# Side chains at the interface of a minibinder and a CDGSH iron-binding protein

The target was an iron-binding zinc finger CDGSH type domain-containing protein from Bilateria: MKIEAKDGQKKEASIHSSRRGGTKETLLPYLPWLGTAAALGFAIFAYRSYSKSKGRVNLQVDMSNPKIVNSVDIEDIGNKAVFCRCWKSKKFPYCDGSHNKHNEECGDNVGPLIIKRKDA

The starting design was a minibinder of 68 residues: GPYSDEFVIILRLKDGRLIVIDIIRDPEYLSRSEITVYLLDKNGNVLLEREVDDKGEVDGDEVIKAAN

Here is the predicted structure of the unmutated complex.
Amino acid sequence: MKIEAKDGQKKEASIHSSRRGGTKETLLPYLPWLGTAAALGFAIFAYRSYSKSKGRVNLQVDMSNPKIVNSVDIEDIGNKAVFCRCWKSKKFPYCDGSHNKHNEECGDNVGPLIIKRKDA
Amino acid sequence: GPYSDEFVIILRLKDGRLIVIDIIRDPEYLSRSEITVYLLDKNGNVLLEREVDDKGEVDGDEVIKAAN
Repeated sequence: MKIEAKDGQKKEASIHSSRRGGTKETLLPYLPWLGTAAALGFAIFAYRSYSKSKGRVNLQVDMSNPKIVNSVDIEDIGNKAVFCRCWKSKKFPYCDGSHNKHNEECGDNVGPLIIKRKDA
Repeated sequence: GPYSDEFVIILRLKDGRLIVIDIIRDPEYLSRSEITVYLLDKNGNVLLEREVDDKGEVDGDEVIKAAN
């Protein structure tokens, strides 16, 4: 299997005018300076808020691993297997219904992953 | 950066093929899961790749049949 998750590849985009060496050679810089300062301040605030709220979702299952892998023989799942996607099941990797409580507490809308076989 | 919460389920078929289900929840883009289903042959070659919609249901027999 070739699943590649490239972490750390996102380029940070920042709005800056701090290198005034890029020069304010035109009259256009006058108009954006007030808006630029406000926009930069808001962008920094929003970025920090996003970063703090975008923390790790898996808070309890084998947290030292960057990827969690489970292998199952297809014969063992019978007609249907229901796998956890909220990371809070006590029967992980299988769903135990915890996603309902998770959604209510966190304002999320995650459901389980359902793998079924029509002609078991 | 922080870990993406990635979960992989491997279903082993009797004939040596694998159904691989990759579940990624990317904390940088709204709390969404991307679910991708792969069918691999015995040598690890990808025979089928299909993205699963947000209903989170996979018909295992349909994946196997679509690759044939």

All structures and effects on binding were predicted by computer rather than measured.

The site centred on two target strands. The binder's first strand paired through backbone hydrogen bonds with target I68 to I74, while binder residues 56 to 60 ran along target I114 to K116. Binder side chains covered the hydrophobic target residues F83, W87, F92, L113 and I115, and salt bridges lay around them. Below, target residues are labelled as such, and all others belong to the binder.

## The first strand and the target's aromatic patch

The substitution E6->D shortened a side chain that formed a salt bridge with target K67. The binder's predicted hold on the target was essentially unchanged, so the start remained the working design. D6 lost the bridge but kept contact with target K67 and the backbone bond to target I68. A new bridge from D22 to the same lysine may have compensated.

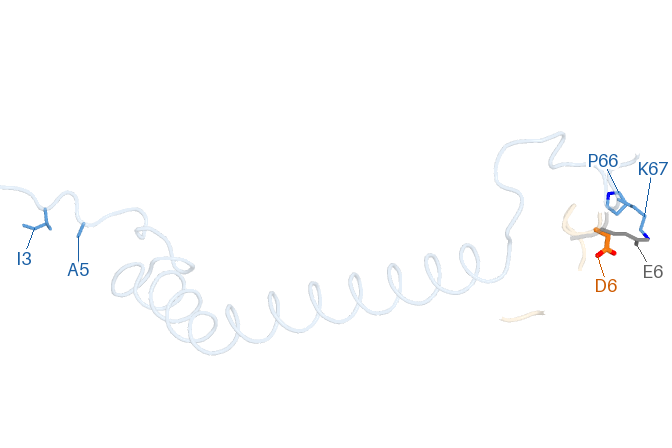
E6->D beside target P66 and K67, with the old side chain gray, the new one orange and target residues blue. These views use one predicted model apiece and draw its polar contacts as dashes; the text follows the consensus of the predictions, so the two can differ.

F7->Q replaced a ring that lay against target I68, N70, W87, F92 and P93. This variant was predicted to be a stronger binder and became the working design. Q7 still touched target W87 and F92 and added a hydrogen bond to the backbone of target C84. The amide probably satisfied a polar group beside the aromatic patch, which phenylalanine could not do.

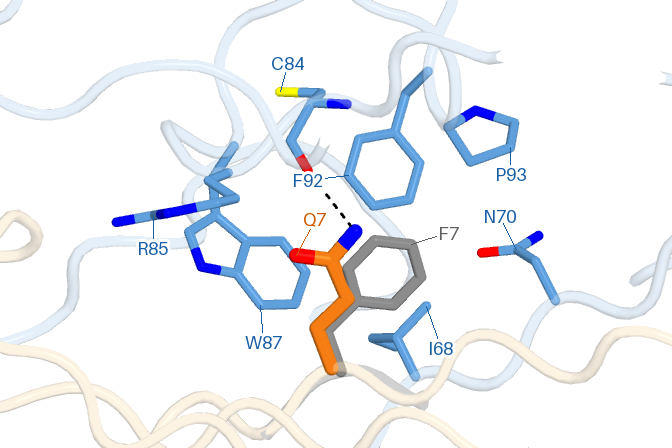
F7->Q among target C84, W87, F92 and P93.

V8->I enlarged a residue that touched target K67 and V69 and paired with the backbone of target I68 and N70. The modelled binder held the target about as firmly, and valine stayed. I8 preserved the pairing and the contact with target V69, suggesting that either β-branched side chain suited this strand position.

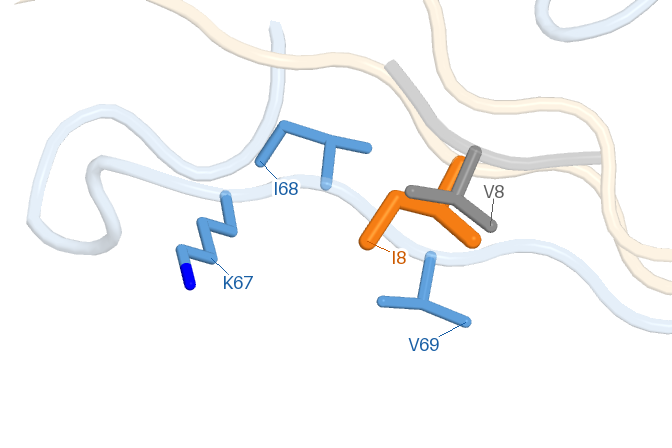
V8->I beside target K67, I68 and V69.

## Around target V57 and K67

R25->A trimmed a second-strand arginine that rested on target V57 and hydrogen-bonded to the backbone of target G55. Once alanine was in the sequence, predicted affinity was much higher, and the substitution was carried forward. A25 only grazed target V57 and W87, so its own contacts did not explain the gain. Removing a bulky charged group, costly to strip of water, may have let the surrounding surfaces fit better.

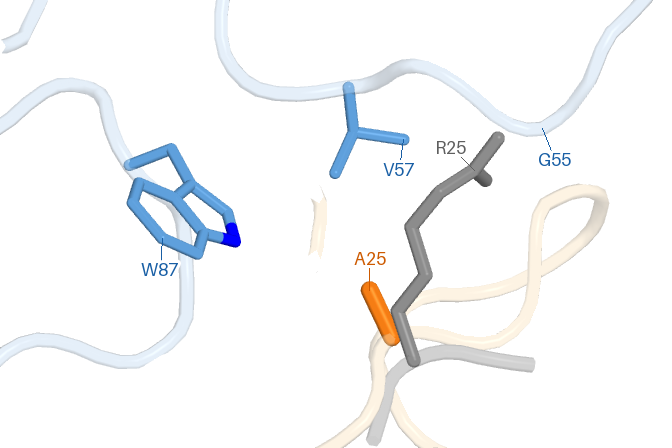
R25->A near target G55, V57 and W87.

E6->N removed the charge from the glutamate that bridged to target K67. Computed recognition of the target was poorer than in the working design. N6 kept contact with that lysine and the backbone bond to target I68, without a salt bridge. Aspartate had also lost the bridge, at no evident cost, so negative charge near the lysine perhaps mattered more than a particular ion pair.

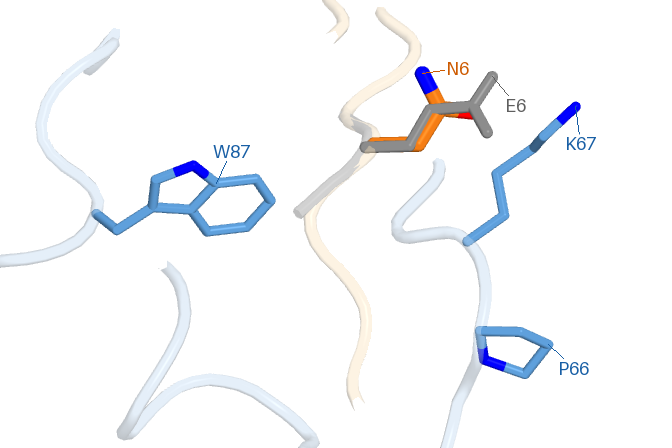
E6->N with target P66, K67 and W87.

## The loop along target I114

G56->R added a long side chain to a loop glycine whose backbone bonded to target I114. The substitution was predicted to be unfavorable for binding. R56 kept that bond and touched target R85 and G111, while D54 lost its backbone hydrogen bond to target R85. Repulsion between the two arginines was a likely cause.

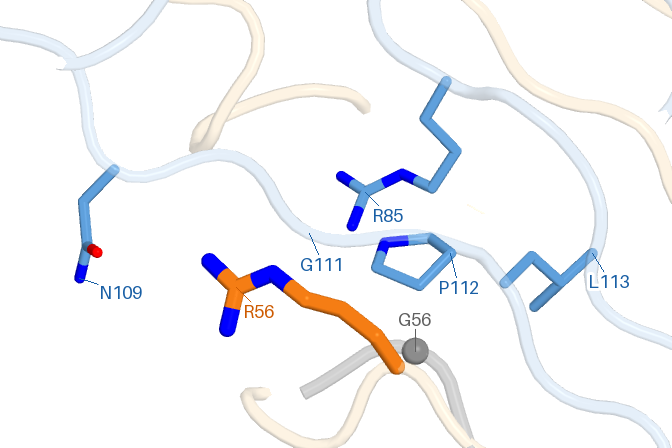
G56->R near target R85, G111 and P112.

V58->W replaced a valine that touched target I115 and paired with the backbone of target I114 and K116. With tryptophan, the binder's predicted hold loosened. W58 lay against target L113 instead, and the backbone pairing at both positions 56 and 58 disappeared. The indole was probably too large to let the loop lie along the target strand.

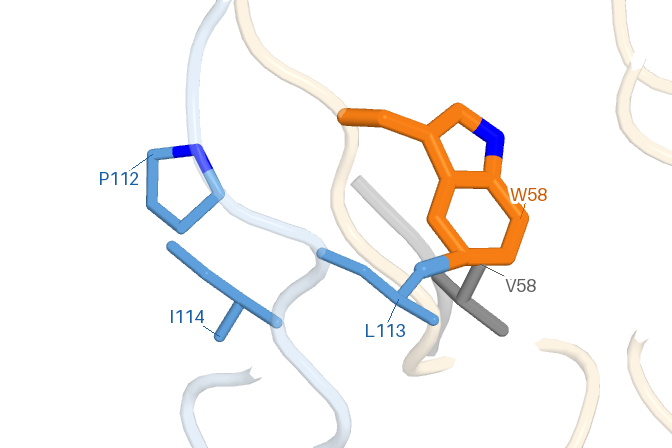
V58->W beside target P112, L113 and I114, with the old binder overlaid on the new pose.

## The first strand and the N-terminal loop

I10->E put an acid where isoleucine had rested on target V69 and S71. The variant was much like the working design in predicted binding and was not kept. E10 retained both contacts and the backbone pairing with target N70 and V72, and added a hydrogen bond to target S71. Its methylene groups may have stood in for the isoleucine.

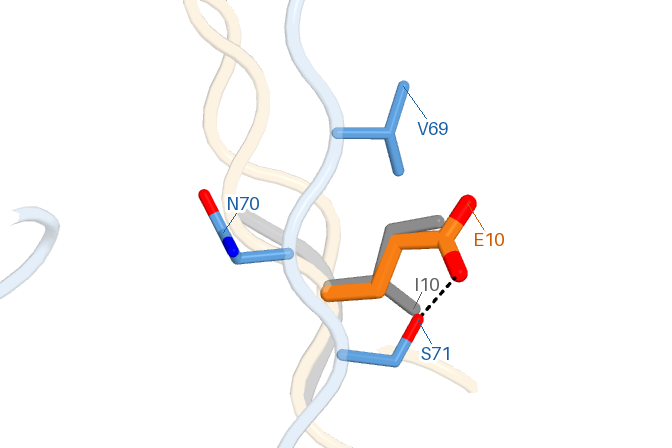
I10->E over target V69, N70 and S71.

Y3->A removed a ring in the N-terminal loop that leaned on target R56. In the prediction, the binder held the target about as firmly, and tyrosine stayed. A3 made only glancing contact with target K54 and G55, which suggested that the ring's peripheral contact had contributed little.

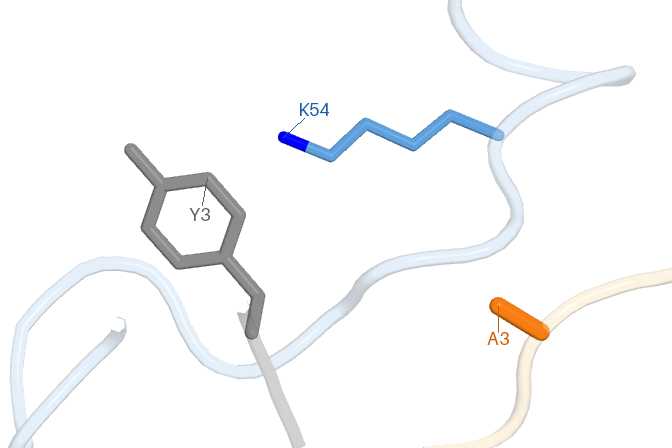
Y3->A near target K54, with the old binder overlaid on the new pose.

## The hydrophobic surface around target F83 and I115

I9->F enlarged the first-strand residue that sat against target F83. With phenylalanine in the sequence, computed affinity was lower. F9 reached target N70, F83 and L113, but Q7 lost contact with target F92 and R12 no longer packed against target S71. The ring apparently made room for itself at the expense of other residues on the strand.

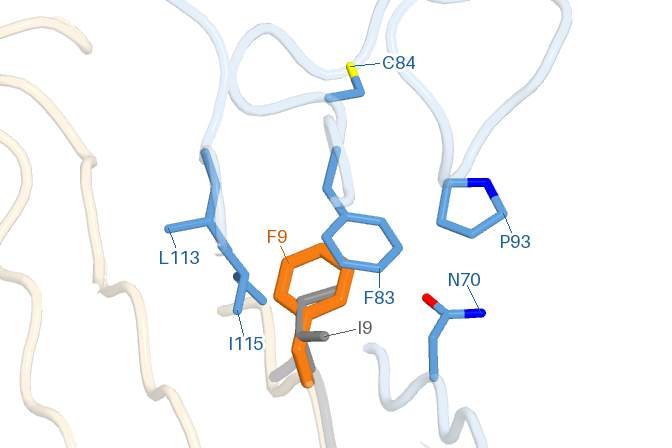
I9->F among target N70, F83, L113 and I115.

V58->L lengthened the loop valine next to target I115 by one carbon. Predicted recognition was poorer than in the working design. L58 kept that contact and the backbone pairing, yet I23 parted from target L113 and D54 from target R85. Tryptophan had caused those losses too, suggesting that even modest extra bulk here disturbed the surrounding fit.

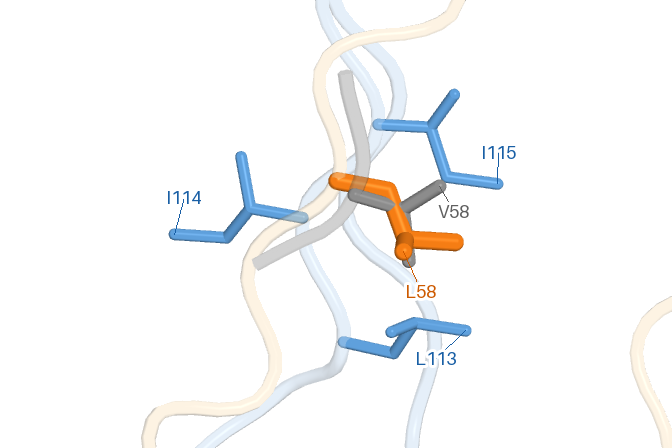
V58->L beside target L113, I114 and I115.

Q7->V placed a short hydrophobic residue where glutamine touched target W87 and F92. This was computed to be unfavorable for binding. V7 touched both rings and target I68, but its side chain could not form a hydrogen bond. Glutamine's advantage over both valine and phenylalanine may have come from reaching the backbone of target C84, although that bond did not appear in every model.

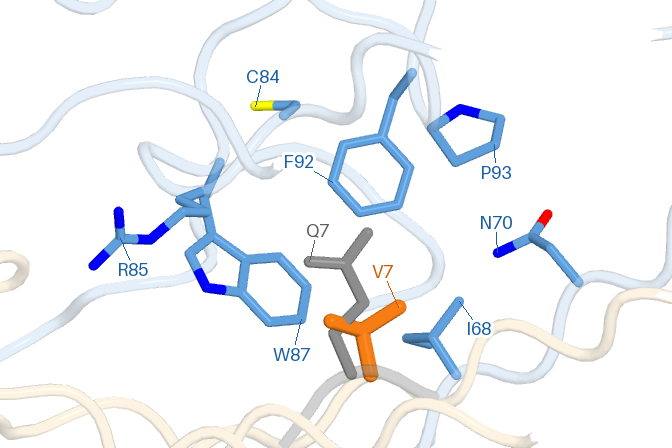
Q7->V among target I68, C84, W87 and F92.

G60->P changed a glycine at the start of the binder's helix, whose backbone bonded to target K116. The predicted hold tightened, and proline joined the working design. P60 gave up that bond but settled against target I74, I115 and R117. The added nonpolar contact, and perhaps a more rigid start to the helix, seemed to outweigh the loss.

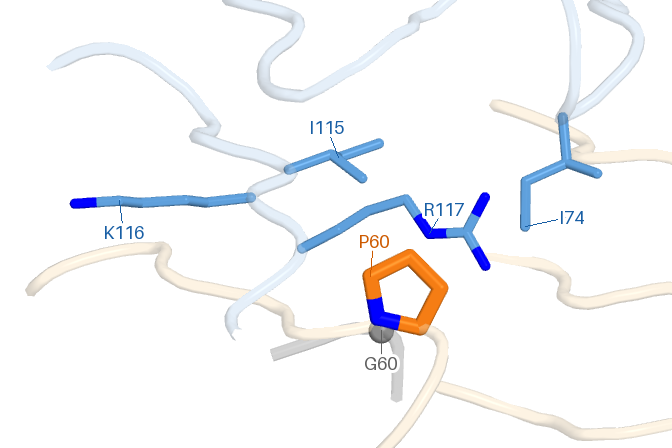
G60->P with target I74, I115, K116 and R117.

L11->W enlarged a first-strand leucine that touched target I115. The variant was predicted to be a far weaker binder than the working design. W11 contacted target V72, I74, I77, F83 and I115, while R12 lost its packing against target S71. The indole probably overfilled a space that leucine fitted, so touching more residues did not mean packing better.

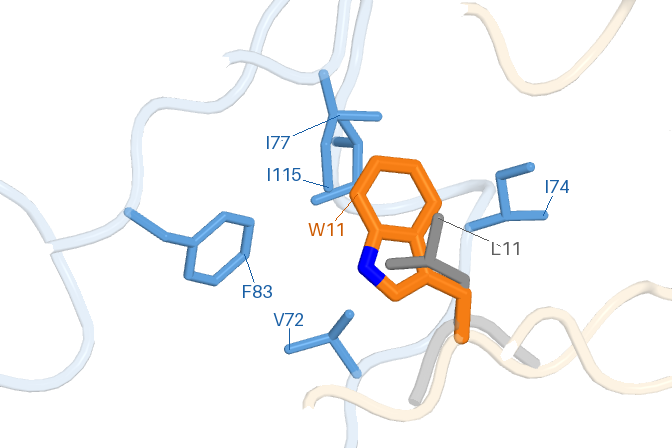
L11->W among target V72, I74, I77, F83 and I115, with the old binder overlaid on the new pose.

## The rim of the interface

K55->D reversed the charge of a loop residue that only brushed target R85 and P112. The binder was expected to hold the target about as firmly, and lysine stayed. D55 was similarly detached, probably too exposed to solvent to gain much from the target's arginine.

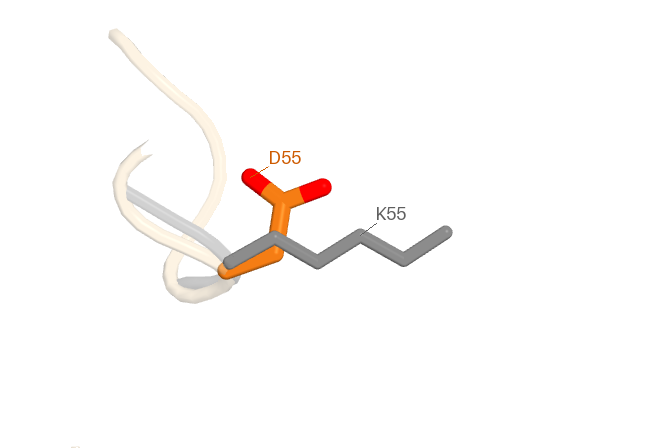
K55->D, with no target residue near enough to be drawn.

G1->P altered the N-terminal residue, which had no stable contact with the target. Once proline was in place, predicted affinity was lower. P1 made no lasting contact either, so the contacts left this result unexplained.

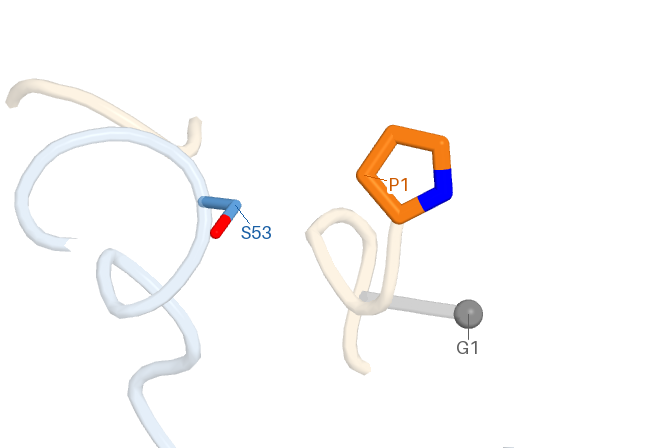
G1->P near target S53, with the old binder overlaid on the new pose.

D59->A removed a loop carboxylate that skimmed target K116, R117 and K118. Modelled recognition was about equal to that of the working design, which kept aspartate. A59 grazed only target K116, and D61 lost its salt bridge to target R117. These charges at the rim appeared to add little overall.

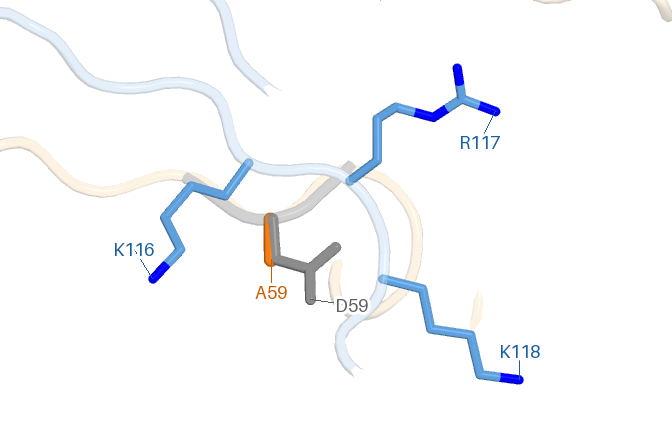
D59->A beside target K116, R117 and K118.

## The strand end at target D73

R12->K exchanged an arginine that lay against target S71 and D73, hydrogen-bonding to the serine and forming a salt bridge with the aspartate. The substitution was predicted to be roughly neutral and was not adopted. K12 lost the contacts with target S71 but kept the bridge and the backbone pairing with target V72 and I74, so the serine contacts seemed dispensable.

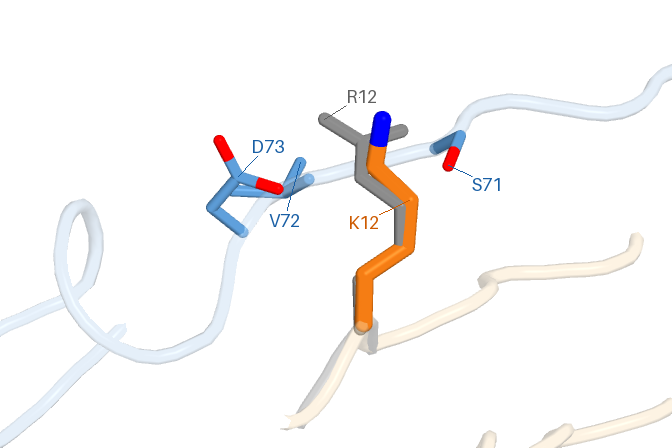
R12->K beside target S71, V72 and D73.

R12->Q removed the positive charge that paired with target D73. The computed hold was about unchanged, and arginine stayed. Q12 lost the bridge but kept the hydrogen bond to target S71 and the backbone pairing, while K14 gained a bridge to target E75. The backbone bonds, shared by all three residues tried here, were probably the main contribution.

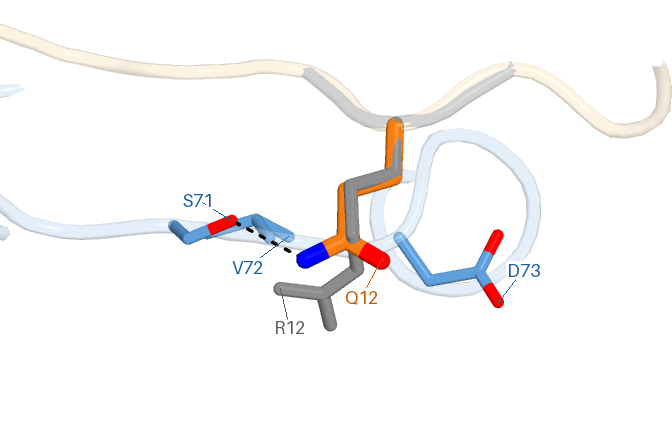
R12->Q beside target S71, V72 and D73.

## The interface as a whole

The best design combined F7->Q, R25->A and G60->P and was predicted to bind far better than the start, with a confidently modelled interface: GPYSDEQVIILRLKDGRLIVIDIIADPEYLSRSEITVYLLDKNGNVLLEREVDDKGEVDPDEVIKAAN

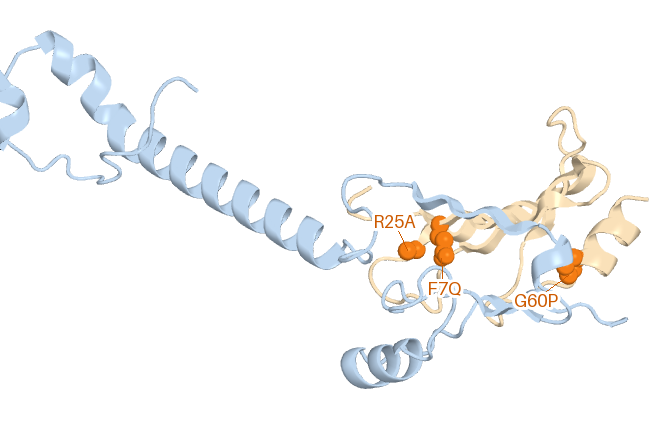
The final complex, with the target pale blue, the binder pale orange and the side chains changed by F7->Q, R25->A and G60->P as orange spheres.

The predictions favored a binder that paired with both target strands, using the backbones of positions 6, 8, 10 and 12 on one side and 56 and 58 on the other. Between them, they favored moderately sized aliphatic residues: I9 against target F83, L11 against target I115, and valine at 58. They also favored glutamine at 7 beside the aromatic patch, a small residue at 25 near target V57, proline at 60 against target I74 and I115, and an acid at 6 near target K67.

Positions 3, 8, 10, 12, 55 and 59 tolerated the substitutions tried. The changes to avoid, according to the predictions, were extra bulk at 9, 11 or 58, a purely hydrophobic residue at 7, loss of the charge at 6, proline at 1, and arginine either at 25 or at 56 beside target R85.